Q: The target is a DUF2057 domain-containing protein from an unclassified Shewanella.
Target sequence: MSKVIRCLFCLSIIISSFSSHAEYIVEVTLDINGMYQGKQEIGLQESKTLKKTDNTVLLLISQSYVHDNYATLNYTVIEYLISDPETRNELKLPSISTLVNNEASLSLGDDLSYSVTVREVNK
Starting binder sequence: PIFRFEIDGYTVEVDVDDDDDDTKVTATLREDDDGDEVLVARFSGVDPDNIRVRVDVDNLEVTLIEDD

Backbone model:
Amino acid sequence: MSKVIRCLFCLSIIISSFSSHAEYIVEVTLDINGMYQGKQEIGLQESKTLKKTDNTVLLLISQSYVHDNYATLNYTVIEYLISDPETRNELKLPSISTLVNNEASLSLGDDLSYSVTVREVNK
Amino acid sequence: PIFRFEIDGYTVEVDVDDDDDDTKVTATLREDDDGDEVLVARFSGVDPDNIRVRVDVDNLEVTLIEDD
């Protein structure tokens, strides 16, 4: 049975003008089983240390963006040795896209979950 | 309502729960019809009439798409 599913339909072409000087911050609650549980506020293009031990660093890298009120959240978690940063493990989290100001969450089995709310920072 | 479809050996279930003032959309991915949940994504505060959920199983991406 061939079901034609619009799952490959990636078209909602939103032409957005970058009219805003808006800054965004993401409230992210992250739970990586056996590794980290906590809440962070992180910018869209920011790296933030989640945890540091005597010899390792756990780093959260955000390569997220907002386009036309639509946020795409891309996170990578890196665990590396302080004495040899080339010795590291990378975990790319599943990506989620949602509207600004809407809470969204994702879980991957029992190993990983996160929830995010993207907020515009007004001056 | 619940929408179900299959992609590359996965079953995707999209549950649109239009309860009270806050519509919640839950997308659940399973490896087979009665397997454990592999990935669950939830969206709140969405308009159920103008949305579509795209799941890319190869890249493990879940996207909420709002149609105009």
Every structure and every change in binding discussed here is a computational model's prediction, not something observed in an experiment. Start with Arg30Tyr+Ser44Lys. In the binder, Arg30 is on strand 3 with no steady contact to the target. Ser44, on strand 4, uses its backbone to hydrogen-bond target Asn102 and the backbone of target Glu103. If we swap in this pair, does the binder hold onto the target any differently?

A: Yes, it is predicted to lose hold. The model can't settle on a reliable placement for this design, so there are no new contacts to read. The contacts don't say which swap is at fault, and the two were made together. The starting design remains the working design.

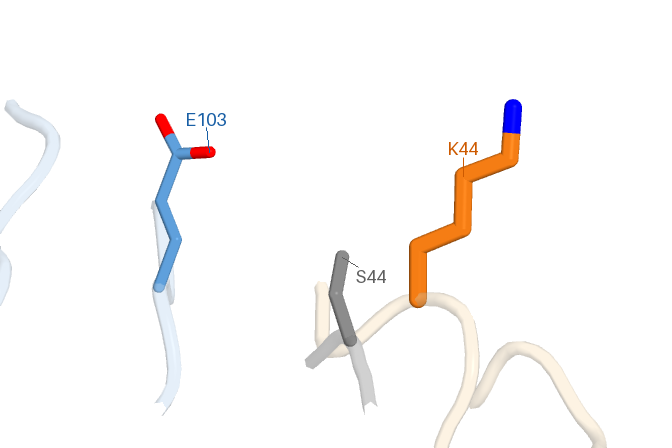
Ser44Lys laid onto the earlier design's pose, with the old side chain in gray, the new one in orange and target Glu103 in blue. Throughout, dashed lines are the polar contacts of just the one model drawn; a bond that most other predictions lack is treated as absent in the text.

Q: Now Glu31Asp+Ser44Lys, again on the starting design. Glu31 sits on strand 3 and has no steady target contact; Ser44 makes the same backbone bonds to target Asn102 and Glu103 as before. Assume both swaps are introduced. Is binding to the target predicted to drop?

A: No, it's predicted to rise. Lys44 keeps both backbone bonds and adds a salt bridge to target Glu103, while Asp31 still touches nothing on the target. A positive side chain facing a negative one is a plausible part of the gain, but Glu31Asp came along with it, so the credit stays shared. Since Ser44Lys is in this design too, it can't be ruinous in itself, which casts some suspicion on Arg30Tyr in the previous one. The working design now carries Asp31 and Lys44.

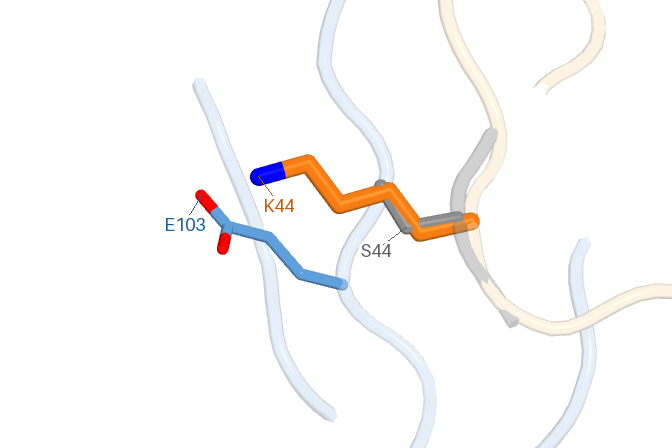
Close-up of Ser44Lys with target Glu103.

Q: Next is a single swap, Val38Phe. Val38 is on strand 4 of the binder, and its backbone pairs with the backbone of target Gly109. What's the verdict?

A: Favourable: binding is predicted to improve. Phe38 keeps the backbone bond to Gly109, and elsewhere Lys44 now also rests against target Glu103. The larger aromatic side chain shows no steady contact of its own, so the listed contacts don't really explain the gain. Phe38 joins the working design.

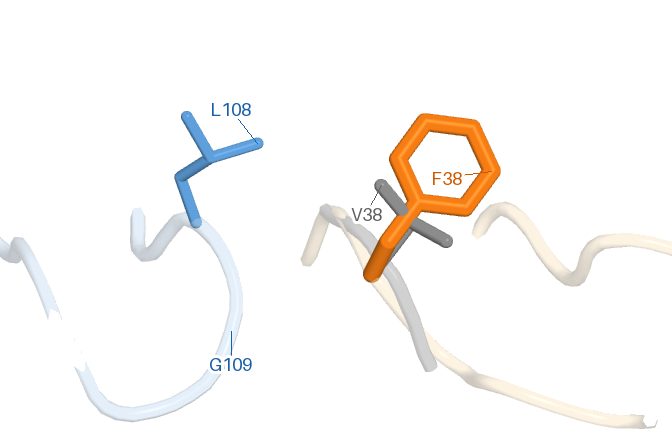
Close-up of Val38Phe with target Leu108 and Gly109.

Q: Take Arg30Tyr+Phe38Val+Leu60Gln. Arg30 still touches nothing steadily, and Phe38 has its backbone bond to target Gly109. Leu60, on strand 6, lies against target Pro94 and pairs through its backbone with target Ser95. A colleague thinks this design binds the target more poorly than the working design. Is that so?

A: Your colleague is right, as far as the prediction goes: binding weakens. Yet Val38 and Gln60 keep the contacts of the residues they replace, and Tyr30 gains none. The one listed loss is at a neighbour, binder Leu64, which no longer packs against target Leu99. Gln60 puts a polar side chain where a greasy one met Pro94, which may hurt, but three swaps arrived together and none can be singled out. The working design is unchanged, with Phe38 and Leu60 in place.

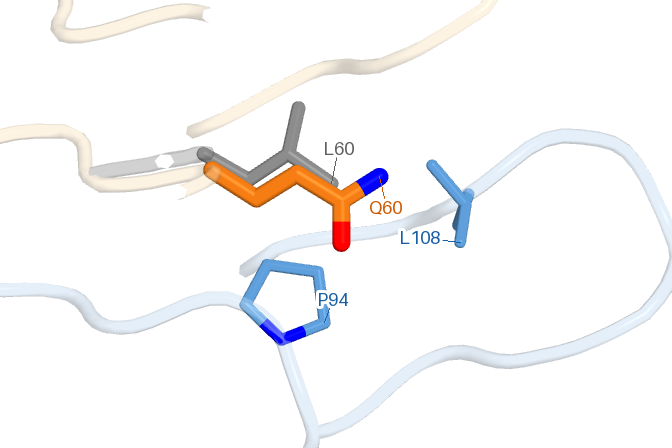
Close-up of Leu60Gln with target Pro94 and Leu108.

Q: Phe3Tyr+Phe5Tyr+Ile7Val changes three residues on strand 1 of the binder, none of them in steady contact with the target. Tell me whether it affects how the binder binds.

A: It seems to: binding is predicted to improve. All three new residues remain out of contact with the target, so the interface doesn't explain the result. The effect may come through the binder's own fold, but that is an inference, and the three swaps aren't separated. Tyr3, Tyr5 and Val7 enter the working design.

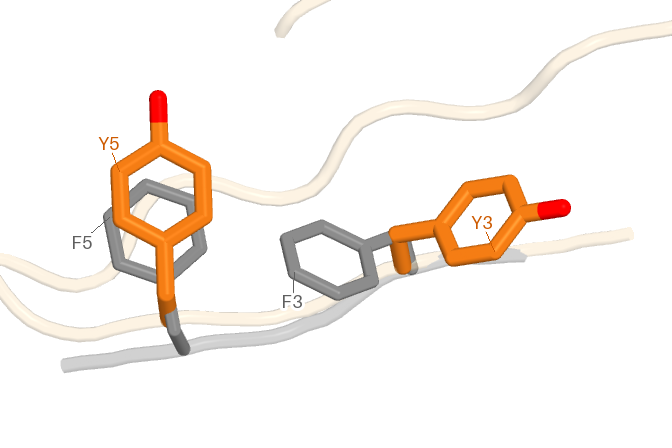
Close-up of Phe3Tyr and Phe5Tyr, with no target residue close enough to be drawn.

Q: Consider Phe38Val+Ile51Val+Val57Pro. Phe38 has the backbone bond to target Gly109. Ile51, on strand 5, and Val57, in a loop, have no steady target contact. If we swap in all three, does the binder hold on any differently?

A: Yes, it is predicted to hold on better. Val38 keeps the bond to Gly109, and positions 51 and 57 stay clear of the target. Going from valine to phenylalanine at 38 was itself predicted to help earlier, so the return to valine is not an obvious source of the gain. Proline can stiffen a loop, which might help the binder hold its shape, but nothing here isolates it. The working design now has Val38, Val51 and Pro57.

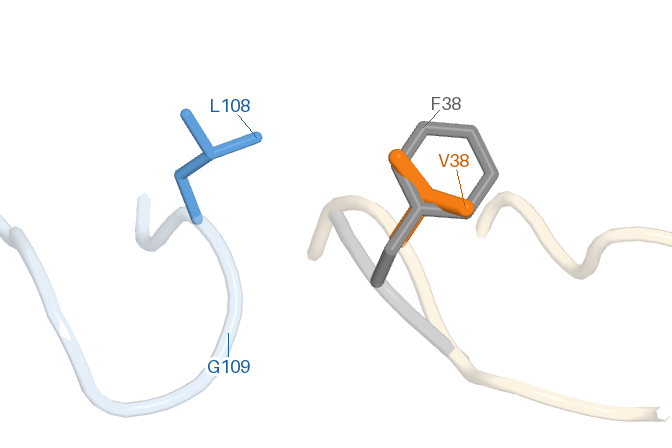
Close-up of Phe38Val with target Leu108 and Gly109.

Q: Asp36Glu+Asp68Asn falls in two binder loops, and neither aspartate has a steady contact with the target. Assume both are introduced. Is binding predicted to drop?

A: No, it's predicted to stay about level. Neither new residue reaches the target. One swap keeps the negative charge and the other removes it, and at positions this detached from the interface neither appears to matter. The working design stays as it was.

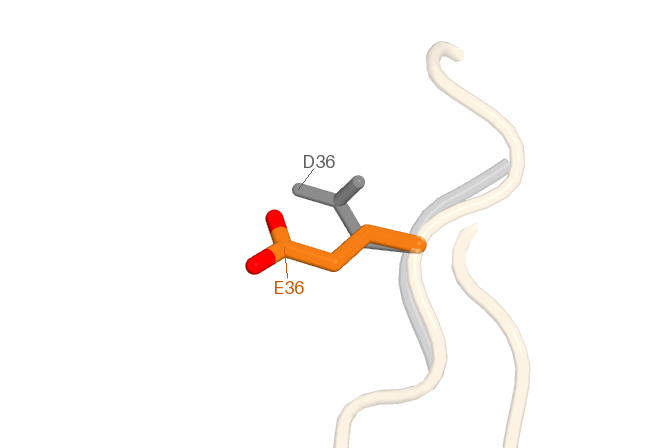
Close-up of Asp36Glu, with no target residue close enough to be drawn.

Q: Leu39Ile+Phe43Met+Ile65Leu goes into the interface. On strand 4, Leu39 packs against target Pro94 and Leu106, and Phe43 against target Ile96, Thr98 and Ala104. On strand 6, Ile65 makes only slight contact with target Tyr70. What's the verdict?

A: Unfavourable, with much weaker binding predicted. The model no longer gives a dependable placement, so the new side chains have no contacts to report. Phe43 touches more of the target than the other two, and methionine lacks its flat aromatic ring, so that swap is a reasonable suspect. It isn't proven, because all three changed at once. The working design keeps Leu39, Phe43 and Ile65.

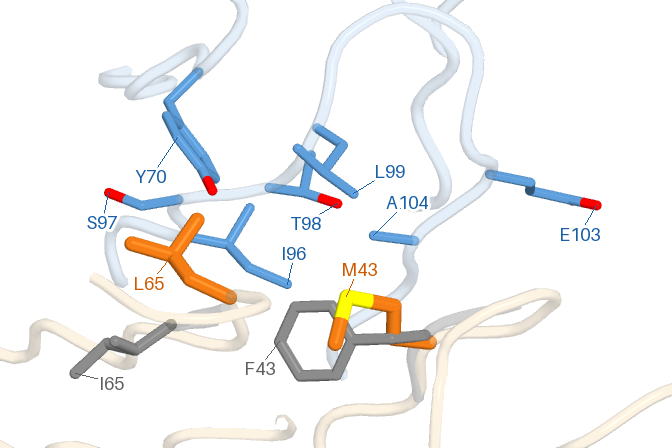
Close-up of Phe43Met and Ile65Leu with target Tyr70, Ile96, Ser97, Thr98, Leu99, Glu103 and Ala104.

Q: Glu37Leu+Lys44Ser pairs a loop residue without steady target contact, Glu37, with Lys44, which has a backbone bond, side-chain packing and a salt bridge to target Glu103. My colleague thinks this design binds more poorly than the working design. Is that true?

A: No, binding is predicted to be comparable. Ser44 gives up the salt bridge and the packing, keeps the backbone bond to Glu103 and regains one to target Asn102. Leu37 touches nothing. The charge pairing therefore looks dispensable in this context, unless Glu37Leu is quietly making up for its loss. The working design keeps Glu37 and Lys44.

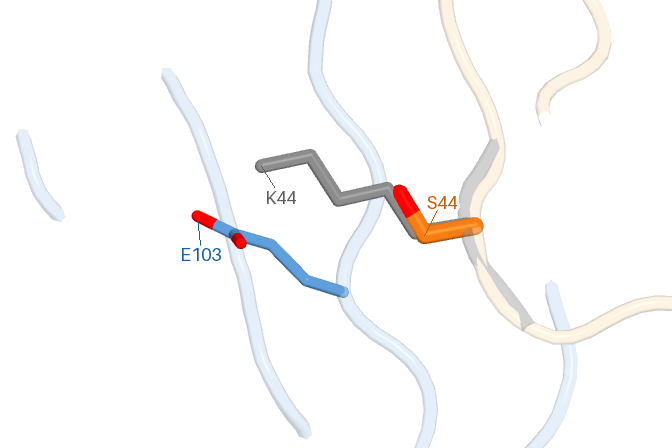
Close-up of Lys44Ser with target Glu103.

Q: Now Val40Ser+Phe43Leu+Ile65Leu. Val40, on strand 4, pairs through its backbone with target Ser107; Phe43 packs on target Ile96, Thr98 and Ala104; Ile65 grazes target Tyr70. Tell me whether this affects how the binder binds.

A: It seems to, and strongly: binding is predicted to be far weaker. Once more the model finds no placement it can trust, and no new contacts can be read. Leucine is greasy but not aromatic, so the result fits the idea that position 43 wants a ring. Ile65Leu, however, was also present in the earlier design with Phe43Met, so it shares the suspicion, and Val40Ser adds another unknown. The working design is unchanged.

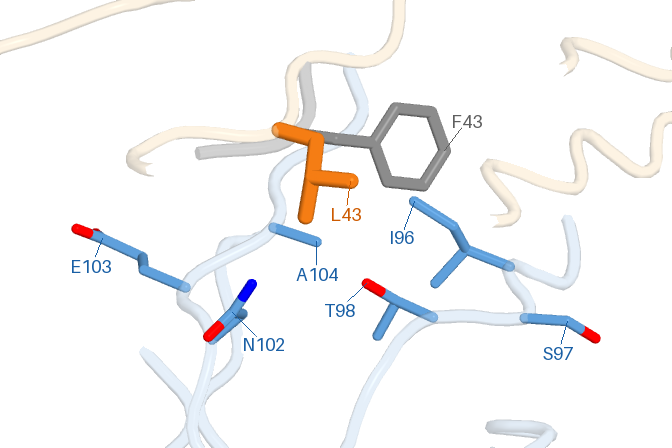
Close-up of Phe43Leu with target Ile96, Ser97, Thr98, Asn102, Glu103 and Ala104.

Q: Val38Ser+Glu61His+Glu66Leu touches three contact points. Val38 has its backbone bond to target Gly109. On strand 6, Glu61 packs on target Ser95, and the backbone of Glu66 bonds to target Tyr70. If we swap these in, does the binder hold on any differently?

A: Yes, it is predicted to lose hold badly, with no trustworthy placement on the target. Two negative charges disappear from strand 6 and a greasy residue on strand 4 becomes polar. Any of these could contribute, and the design can't tell them apart. The working design keeps Val38, Glu61 and Glu66.

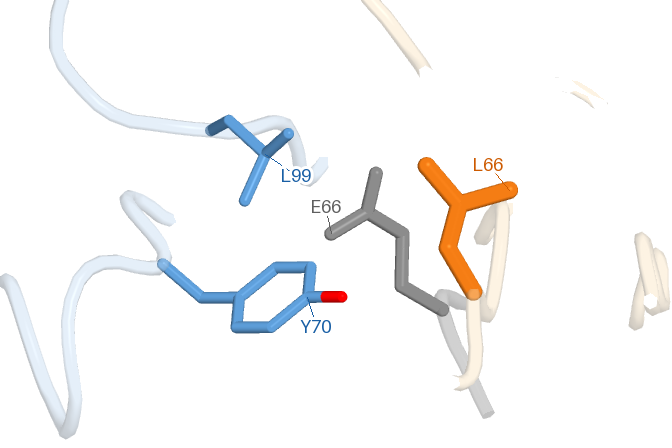
Glu66Leu laid onto the earlier design's pose, with target Tyr70 and Leu99.

Q: Asp20Ala is a single swap in a binder loop, at a residue with no steady target contact. Assume it is introduced. Is binding predicted to drop?

A: No, it's predicted to stay about level. Ala20 makes no steady contact either. Removing one negative charge this far from the contacts appears to cost nothing and gain nothing. The working design keeps Asp20.

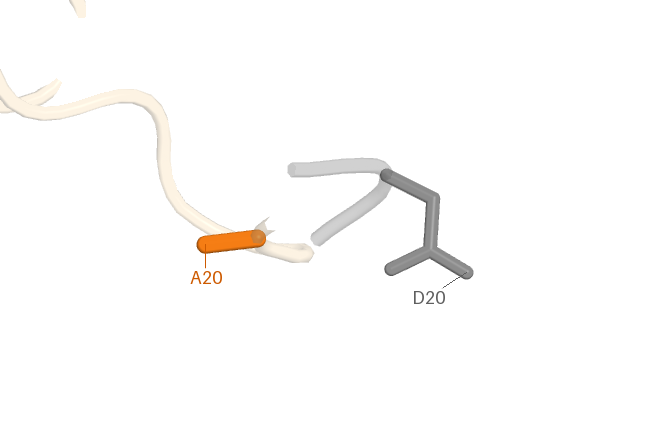
Close-up of Asp20Ala, with the old binder laid onto the new pose and no target residue close enough to be drawn.

Q: Val40Asn+Arg42Leu+Val62Leu changes three residues that pair with the target through their backbones: Val40 with target Ser107, Arg42 with target Ser105, and Val62, on strand 6, with target Ser95 and Ser97. What's the verdict?

A: Unfavourable, with far weaker binding predicted. Oddly, all of those backbone bonds survive, and Lys44 even gains one to target Asn102. The contacts don't explain the fall. The side chains did change in charge, polarity and size, so the cause may lie there, but the three can't be separated. The working design stays with Val40, Arg42 and Val62.

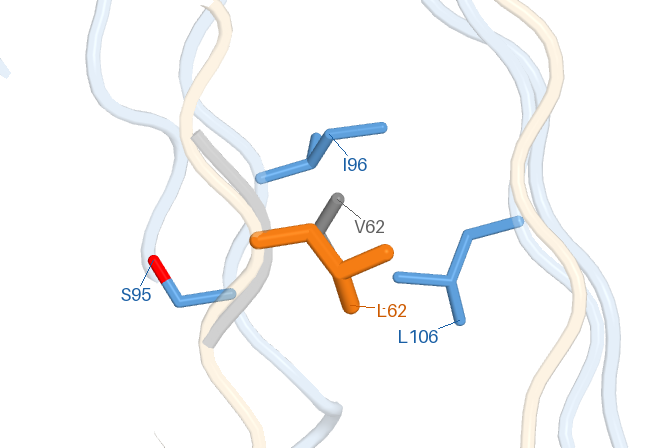
Close-up of Val62Leu with target Ser95, Ile96 and Leu106.

Q: Thr63Val is a single swap on strand 6, where Thr63 packs on target Ser97. My colleague thinks this variant binds more poorly than the working design. What's your view?

A: The prediction disagrees: binding is comparable. Val63 still packs on Ser97, Lys44 picks up a backbone bond to target Asn102, and binder Leu64 now rests against target Thr98. Valine is close to threonine in size, which probably lets it fill the same place. The extra contacts bring no predicted gain, and the working design keeps Thr63.

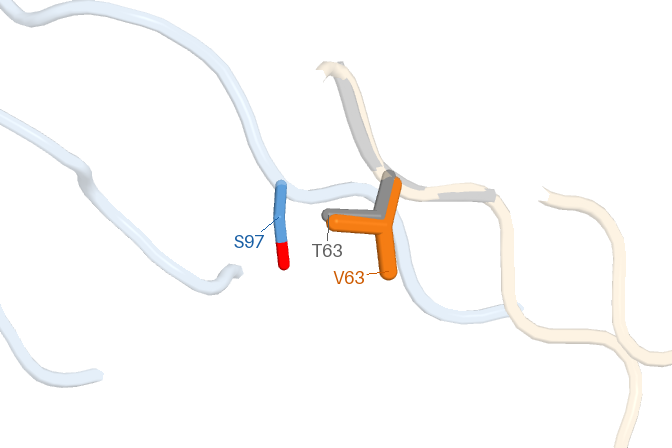
Close-up of Thr63Val with target Ser97.

Q: Val38His returns to position 38 on strand 4, alone this time. Val38 holds the backbone bond to target Gly109. Tell me whether the swap affects binding.

A: It seems to: binding is predicted to weaken. His38 keeps the bond to Gly109, so the loss must come from something the contacts don't show. Valine and the bulkier phenylalanine have both featured in improved designs, so size alone is an unlikely culprit; histidine's polarity is the likelier one. Val38 stays in the working design.

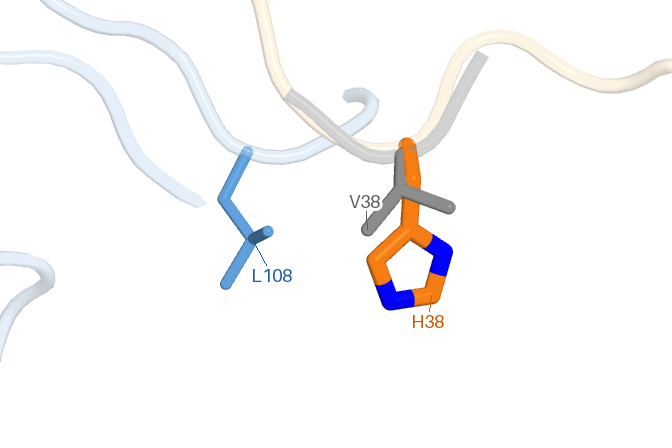
Close-up of Val38His with target Leu108.

Q: Val40Glu+Lys44Arg+Asn50Gln: Val40 pairs through its backbone with target Ser107, Lys44 has its backbone bond, packing and salt bridge to target Glu103, and Asn50 sits in a loop without steady target contact. If we swap these in, does the binder hold on any differently?

A: Not really; the prediction is about the same as before. Glu40 keeps the bond to Ser107. Arg44 keeps the salt bridge and backbone bond to Glu103 and adds a backbone bond to target Asn102, though it no longer packs on Glu103. Leu64 gains contact with target Tyr70 and Thr98, while Val38 loses its bond to Gly109. Arginine carries the same positive charge as lysine, which probably makes it a fair substitute. The working design is unchanged.

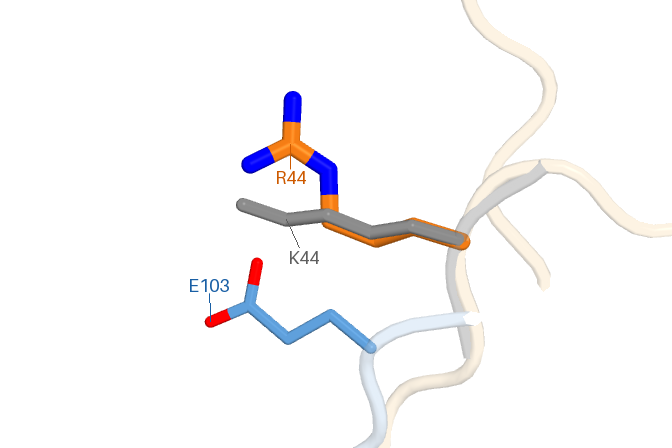
Close-up of Lys44Arg with target Glu103.

Q: Tyr5Phe+Asp31Glu+Lys44Ser puts back three residues from the starting design. Tyr5 and Asp31 have no steady target contact; Lys44 has its backbone bond, packing and salt bridge to target Glu103. Assume all three are introduced. Is binding predicted to drop?

A: Yes, it's predicted to drop, and by a lot. Ser44 loses the salt bridge and packing but keeps the backbone bond to Glu103 and gains one to target Asn102, exactly as it did alongside Glu37Leu, where binding held level. Lys44Ser alone is thus an unlikely full explanation. Suspicion shifts to Tyr5Phe, Asp31Glu or the combination, although neither position touches the target. The working design keeps Tyr5, Asp31 and Lys44.

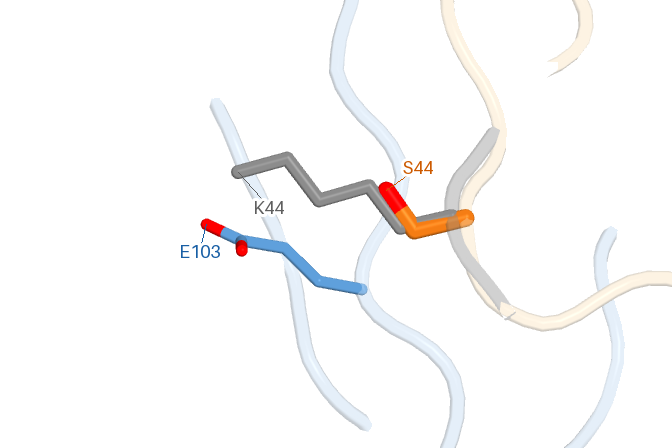
Close-up of Lys44Ser with target Glu103.

Q: Val38Gln+Ala41Asn+Val62Asn puts polar side chains at three interface positions. Val38 bonds through its backbone to target Gly109, Ala41 lightly touches target Ile96, Ser105 and Leu106, and Val62 pairs through its backbone with target Ser95 and Ser97. What's the verdict?

A: Unfavourable, with far weaker binding predicted and no placement the model can stand behind. Three small or greasy side chains become polar amides, which probably suits this surface poorly, though the share of each is unknown. The working design is not altered.

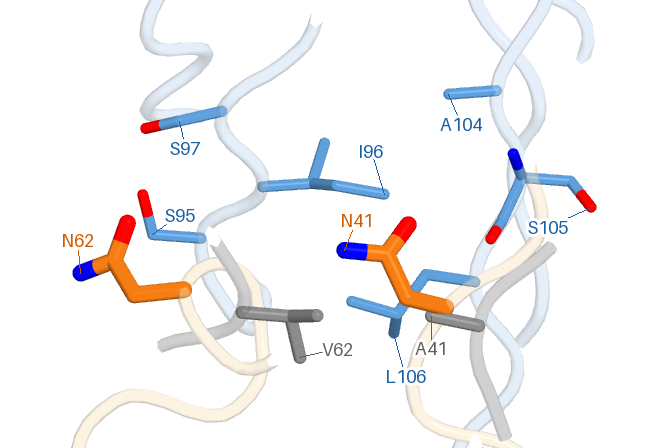
Val62Asn and Ala41Asn laid onto the earlier design's pose, with target Ser95, Ile96, Ser97, Ala104, Ser105 and Leu106.

Q: Which design is the best overall, and how does it compare with the start?

A: It is the one reached with Phe38Val+Ile51Val+Val57Pro, and it is predicted to bind far better than the start. It differs by Phe3Tyr, Phe5Tyr, Ile7Val, Glu31Asp, Ser44Lys, Ile51Val and Val57Pro; position 38 is valine again.
Final binder sequence: PIYRYEVDGYTVEVDVDDDDDDTKVTATLRDDDDGDEVLVARFKGVDPDNVRVRVDPDNLEVTLIEDD

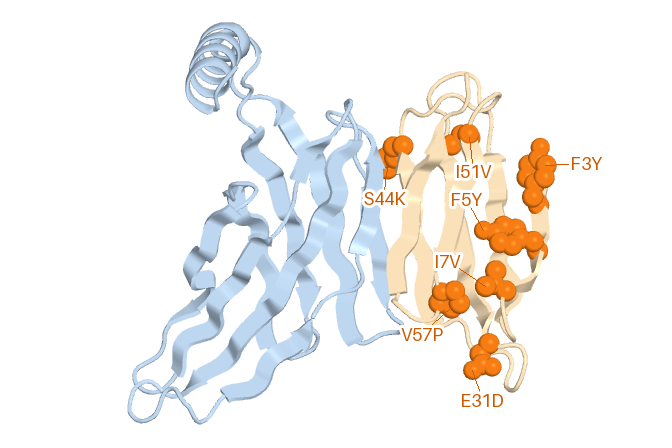
The whole final complex, with the target in pale blue, the binder in pale orange and the side chains that differ from the start as orange spheres.

Q: So what does this target want from a binder?

A: The predictions favor two binder strands that pair with the target through their backbones: strand 4, residues 38 to 44, along target Glu103 to Gly109, and strand 6, residues 60 to 64, along target Ser95 to Ser97. Those bonds aren't enough by themselves, since some designs keep them and are still predicted to bind worse.

Side chains matter too. Position 43 favors phenylalanine against target Ile96, Thr98 and Ala104; methionine and leucine each appear in failing groups, always with Ile65Leu. Leu39 and Leu60 offer greasy contact to Pro94, and their replacements appear only in weaker groups. Position 38 favors valine or phenylalanine; histidine alone is predicted to hurt, and serine and glutamine occur in groups that do far worse. Val62 is best left alone, as leucine and asparagine both sit in failing groups. Position 63 accepts threonine or valine. At 44, a positive side chain suits target Glu103, but serine can hold level, so the charge is a likely help rather than a requirement. Position 40 is less clear: glutamate is tolerated in one group, while serine and asparagine appear in failing ones.

Away from the contacts, the predictions favor keeping the changes at 3, 5, 7, 31, 51 and 57 together, for reasons the interface doesn't reveal. Loop positions 20, 36 and 68 look tolerant. Above all, avoid losing the aromatic ring at 43, putting polar groups at 38, and changing several contact residues at once.